How do you grip a surface that offers so few handles? Our target is a bacterial DUF302 domain-containing protein, and the site is largely helical, rich in glycine and alanine, with leucines, methionines and some charged side chains among them. Small residues leave backbone exposed, so a binder faces polar and greasy groups side by side.

Here is the target: MAEDGLITAQSRFGVTETIDRLAEAIERSGLHVFTRIDHAAGARDVGASLRPTELLIFGNPRGGTPLMQDRQLAGIDLPLKALAWEDEDGKIWLSYNDPHWIAERHGLGETSRATVAAMAAGMKKMIAAAAGMDQS

And here is the starting minibinder, 88 residues long: MSARLLRALEKIFDNARDWLLFFYPGNEDAERFLDDFWERFIARVERADGSASDEEVISEFFENFEEALEEFLEYLEEKERRRRRRRR

Every structure here, and every verdict on whether binding rises, falls or holds, is computed rather than measured. Mutations are always in the binder, and each mutant is built on and compared with the best design so far, the incumbent.

We begin in the binder's first helix with N15Y. Asn15 rests against the target's Pro66 and hydrogen-bonds to its Thr115 and Gly63 backbone. The result is a large predicted loss. The mutant cannot be placed reliably on the target, perhaps because a tyrosine ring is too bulky for a spot that fits a small amide.

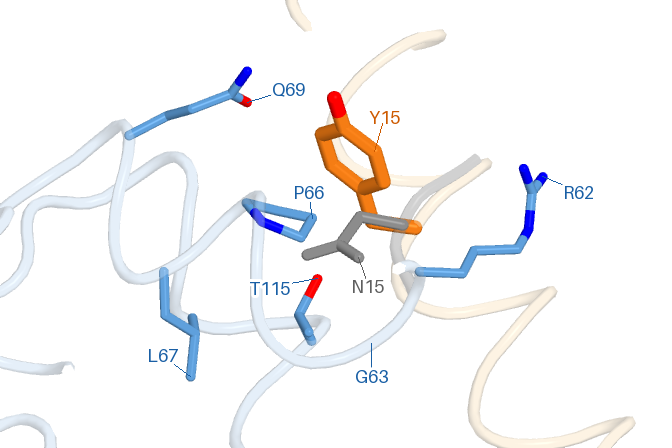
N15Y, with the old side chain gray, the new one orange, and target residues including Gly63, Pro66 and Thr115 blue. Only one of the repeated predictions is pictured each time, with dashes for its possible hydrogen bonds; the text goes by what most predictions agree on, which may be fewer bonds.

One turn along is W19H. Trp19 touches the target's Leu31, Gly63, Leu80, Thr115 and Met119, and hydrogen-bonds to the Gly63 backbone. Predicted affinity is far lower. No trustworthy binding mode emerges, and histidine is probably too polar for this mostly greasy patch.

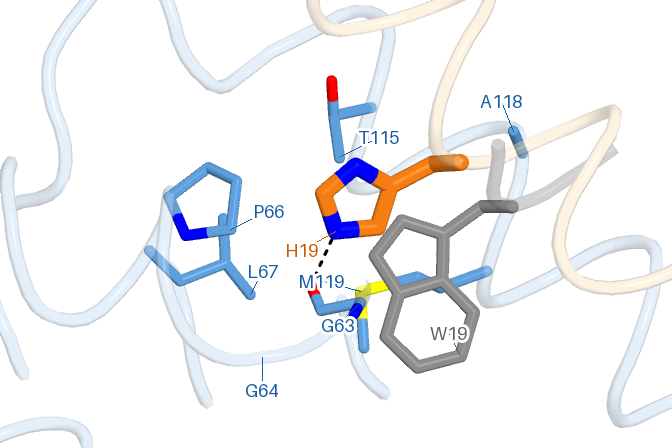
W19H beside target residues Gly63, Thr115, Ala118 and Met119.

The next mutant pairs N15S with L69I. Asn15 has the partners we just met, while Leu69, in the third helix, touches the target's Ala117. Together they bring a large predicted loss. The complex is too uncertain to read: serine may fall short of asparagine's hydrogen bonds, but we cannot separate the two mutations.

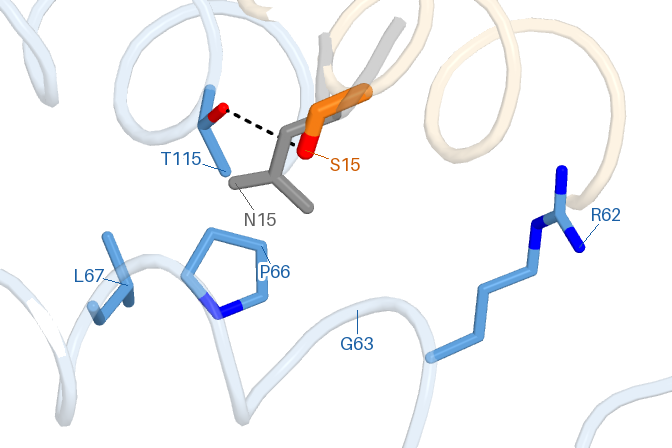
N15S near the target's Gly63, Pro66 and Thr115.

Now consider I12L, which swaps isomers where the first helix meets the target's Thr111. Predicted affinity drops sharply. There is no dependable pose, so contacts cannot explain why moving one methyl group matters so much.

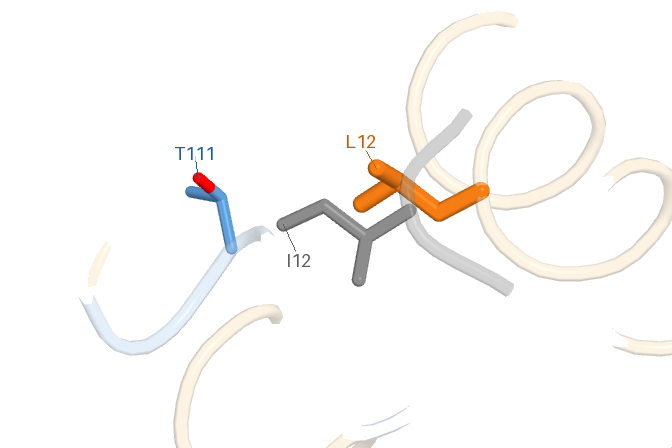
I12L next to target Thr111.

F22V and E66D come together. Phe22, in the first helix, lies against the target's Gly30, Leu31, Asn60, Arg62 and Gly63, with a backbone-to-backbone hydrogen bond to Gly30. Glu66, in the third, forms a salt bridge with target Arg113. The predicted loss is large, and the binder's placement becomes uncertain. Both side chains are shorter and valine is a poor helix former, so either mutation could be responsible.

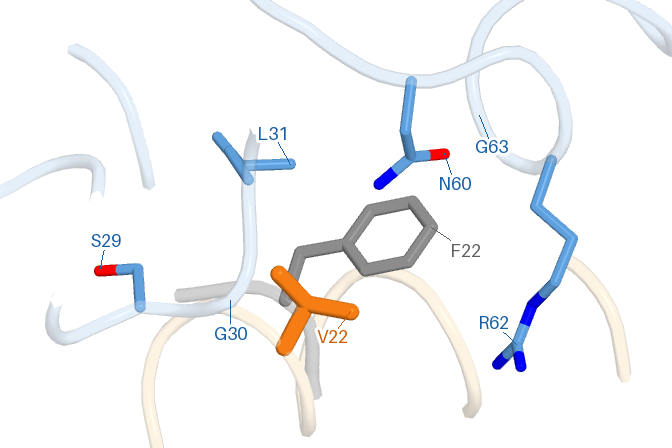
F22V among target residues Gly30, Leu31, Asn60 and Arg62.

L73K changes a third-helix leucine that touches the target's Ala121. Predicted affinity is lower. No convincing complex forms, plausibly because an alanine methyl offers nothing to a charged amine.

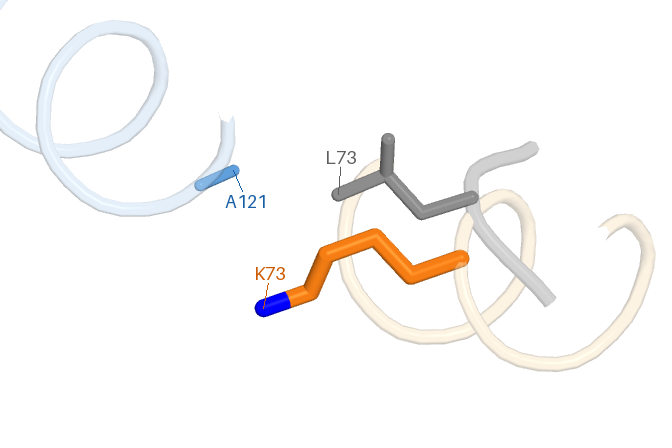
L73K opposite target Ala121.

What about L73F, replacing that same leucine over Ala121 with a ring? This is also a predicted loss. Phenylalanine still touches the alanine, so the contacts give no clear reason, though leucine's size and shape may simply fit better.

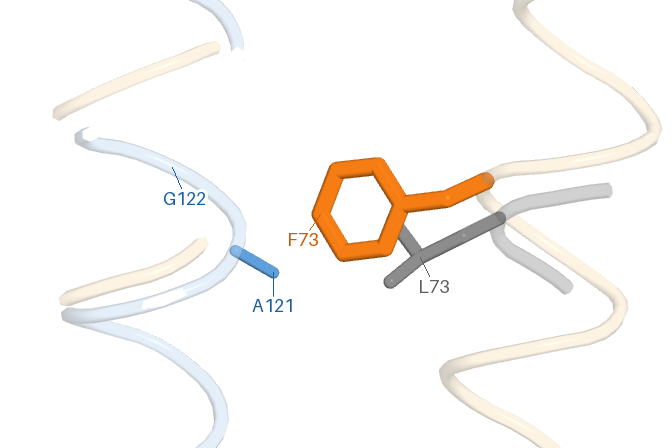
L73F with the target's Ala121 and Gly122.

F22M replaces the ring lying across the target's Gly30, Leu31, Asn60, Arg62 and Gly63. We get a predicted gain, and this mutant becomes the incumbent. Met22 keeps the first three partners and the backbone hydrogen bond. Elsewhere, binder Asn15 loses both hydrogen bonds and binder Phe62 leaves target Thr111. Lost contacts hardly explain a gain, but a flexible chain may settle against the target's loops more comfortably than a rigid ring.

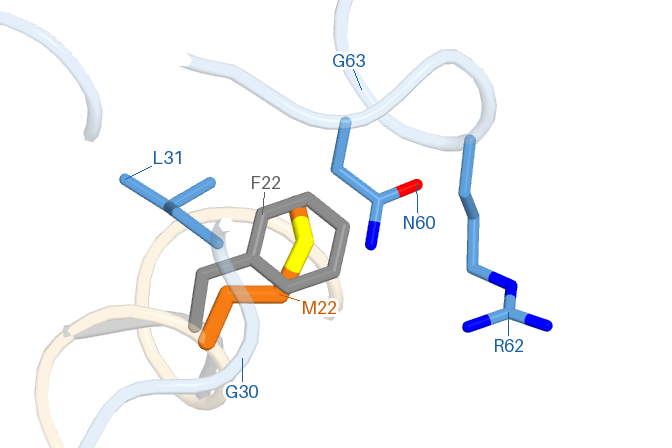
F22M beside target residues Gly30, Leu31 and Asn60.

On that background comes W19M, removing the tryptophan that spans the target's Leu31, Leu80, Thr115 and Met119 and hydrogen-bonds to Gly63. Predicted affinity is much higher, so the incumbent now carries both methionines. Met19 touches target Gly63, Thr115, Ala118 and Met119, without the hydrogen bond. Binder Leu20 now reaches target Ala118 and binder Met22 reaches Gly63, while the third helix gives up its contact with target Glu110 and its salt bridge to Arg113. A slimmer side chain that is still nonpolar may let the first helix sit closer.

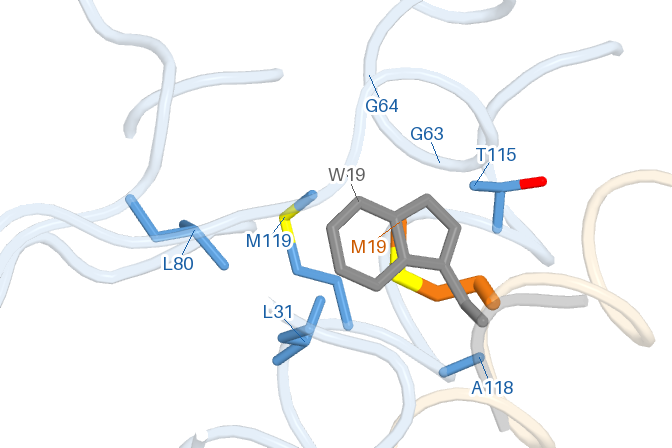
W19M amid the target's Gly63, Thr115, Ala118 and Met119.

Y24Q takes us into the loop after the first helix, where Tyr24 leans on the target's Lys125. A large predicted loss follows. Glutamine still touches the lysine, and binder Leu69 picks up target Ala121, but the backbone of binder Phe23 loses a hydrogen bond to Lys125. The ring may help hold that lysine in position.

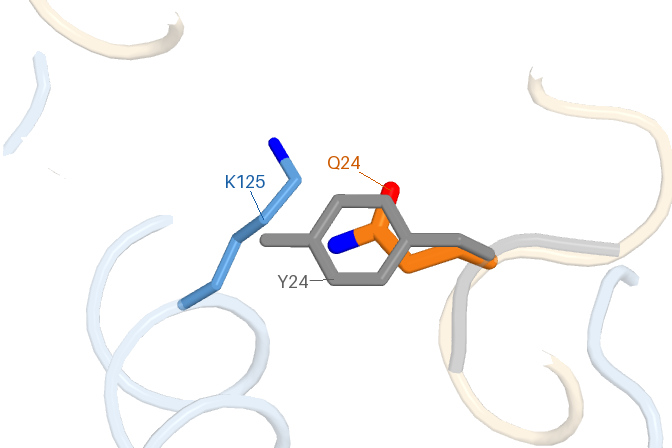
Y24Q next to target Lys125.

Near the end of the third helix is R84L. Arg84 touches the target's Gln135 and hydrogen-bonds to its Asp134 backbone. Predicted affinity is about the same, and the incumbent stays. Leucine only grazes Gln135, which suggests that these contacts with the target's tail contribute little.

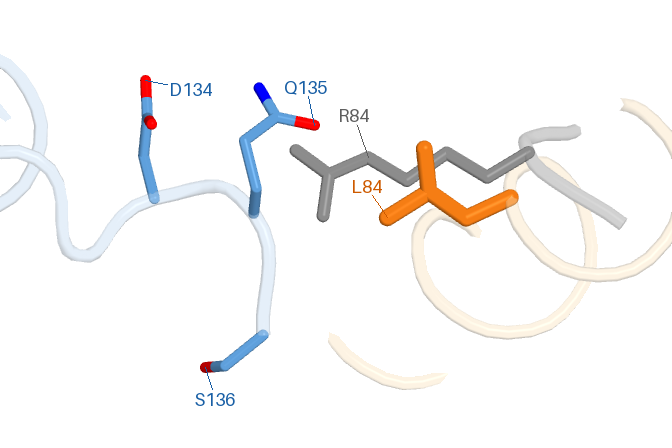
R84L near the target's Asp134, Gln135 and Ser136.

Y24F removes just the hydroxyl from the tyrosine resting on target Lys125. Predicted binding is essentially unchanged, and tyrosine is kept. Phenylalanine maintains the lysine contact, and binder Leu69 gains target Ala121. Set beside glutamine, this points to the ring as the useful part.

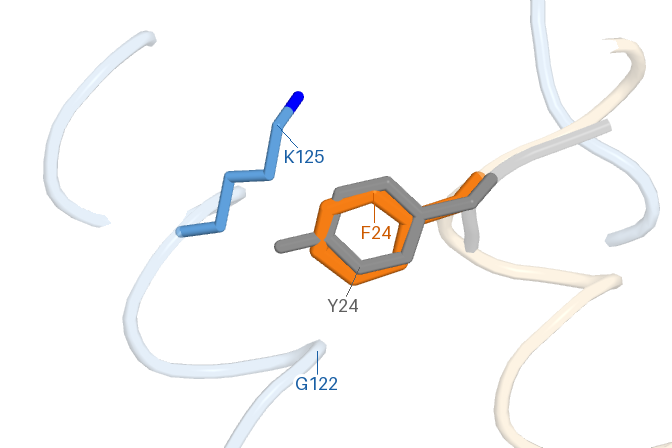
Y24F with target Gly122 and Lys125.

Y24W and P25K alter neighbouring loop residues, which touch the target's Lys125 and Ser29 respectively. The pair gives a predicted gain, and both enter the incumbent. Trp24 extends over target Ala121 and Gly122 as well as Lys125, while Lys25 stays on Ser29. A broader ring covering small residues is an appealing explanation, but removing proline could also relax the loop.

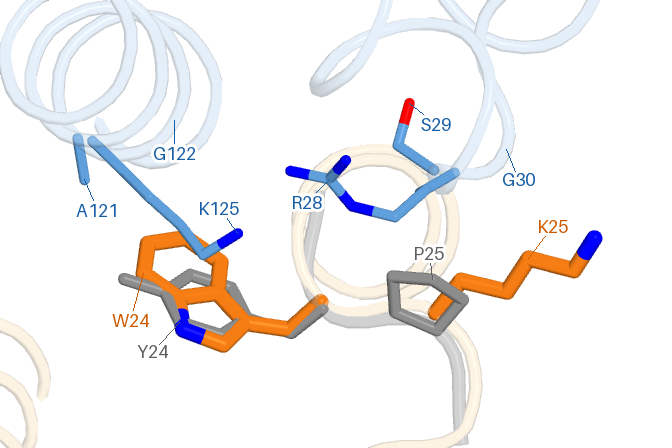
Y24W and P25K facing target residues Ser29, Ala121, Gly122 and Lys125.

In the third helix, F65S replaces a ring that sits on the target's Ala114. Predicted affinity falls, so Phe65 remains. Serine makes no lasting contact. Binder Phe62 shifts from target Arg113 and Ala114 to Glu110, and binder Leu69 leaves target Ala117. The salt bridge from binder Glu66 returns and binder Arg84 touches target Asp134, but these apparently cannot make up for the lost nonpolar packing.

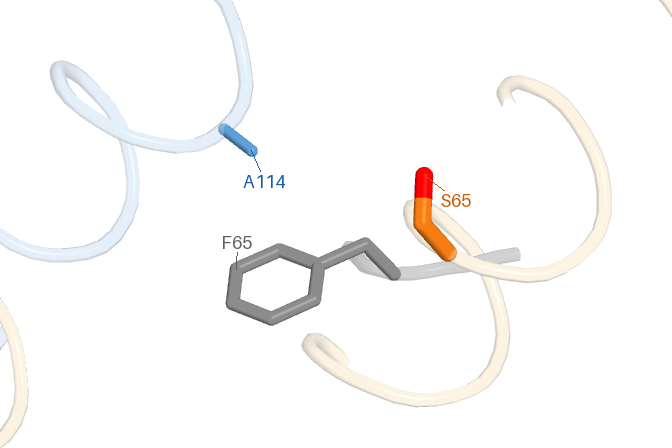
F65S opposite target Ala114.

M22L changes the methionine that now contacts the target's Gly30, Leu31, Asn60, Arg62 and Gly63. Predicted affinity holds roughly level, and methionine stays. Leucine preserves the backbone hydrogen bond and every partner except Gly63, so either medium-sized nonpolar chain seems to serve.

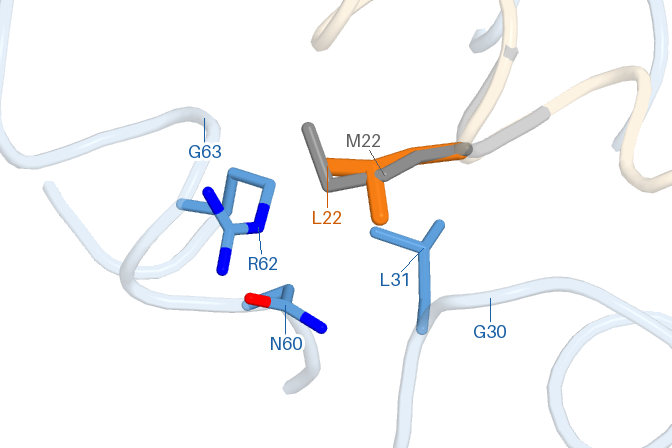
M22L among the target's Gly30, Leu31, Asn60, Arg62 and Gly63.

K25T shortens the loop residue lying against target Ser29. There is no appreciable predicted change, and lysine is retained. Threonine keeps that contact and adds a hydrogen bond to the target's Gly30 backbone, which may only replace one made with water. The lysine's charge appears dispensable.

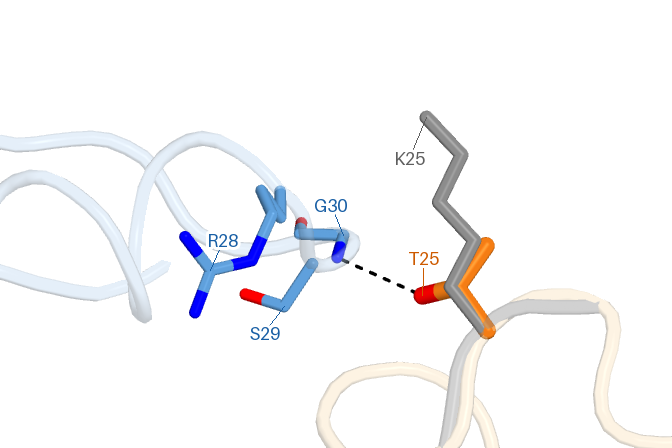
K25T beside target Arg28, Ser29 and Gly30.

The best design overall therefore carries W19M, F22M, Y24W and P25K, with a confidently modelled interface and a large predicted gain over the start.

Its sequence is: MSARLLRALEKIFDNARDMLLMFWKGNEDAERFLDDFWERFIARVERADGSASDEEVISEFFENFEEALEEFLEYLEEKERRRRRRRR

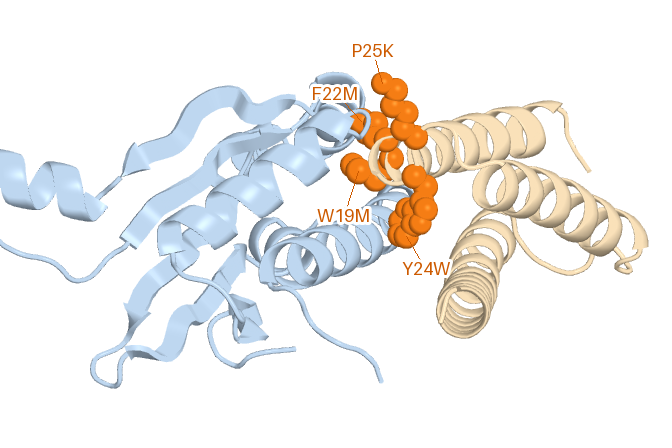
The whole final complex, with the target pale blue, the binder pale orange, and side chains that differ from the start as orange spheres.

So what does this target want? The predictions favor nonpolar side chains that fit closely against its small residues. On the binder's first helix, that means methionine at 19 and methionine or leucine at 22, alongside the unvaried Phe23, which covers the target's Leu31, Gly122, Met123 and Met126. In the loop, they favor an aromatic ring at 24 against target Lys125, with the best results from tryptophan followed by lysine or threonine. On the third helix, they favor keeping Phe65 and Leu73 over the target's alanines.

They also favor leaving the binder's Ile12 and Asn15 alone, and avoiding histidine at 19, glutamine at 24, serine at 65, and lysine or phenylalanine at 73. Individual hydrogen bonds and salt bridges are poor guides here, since predicted affinity can rise as they disappear and stay level when one is added.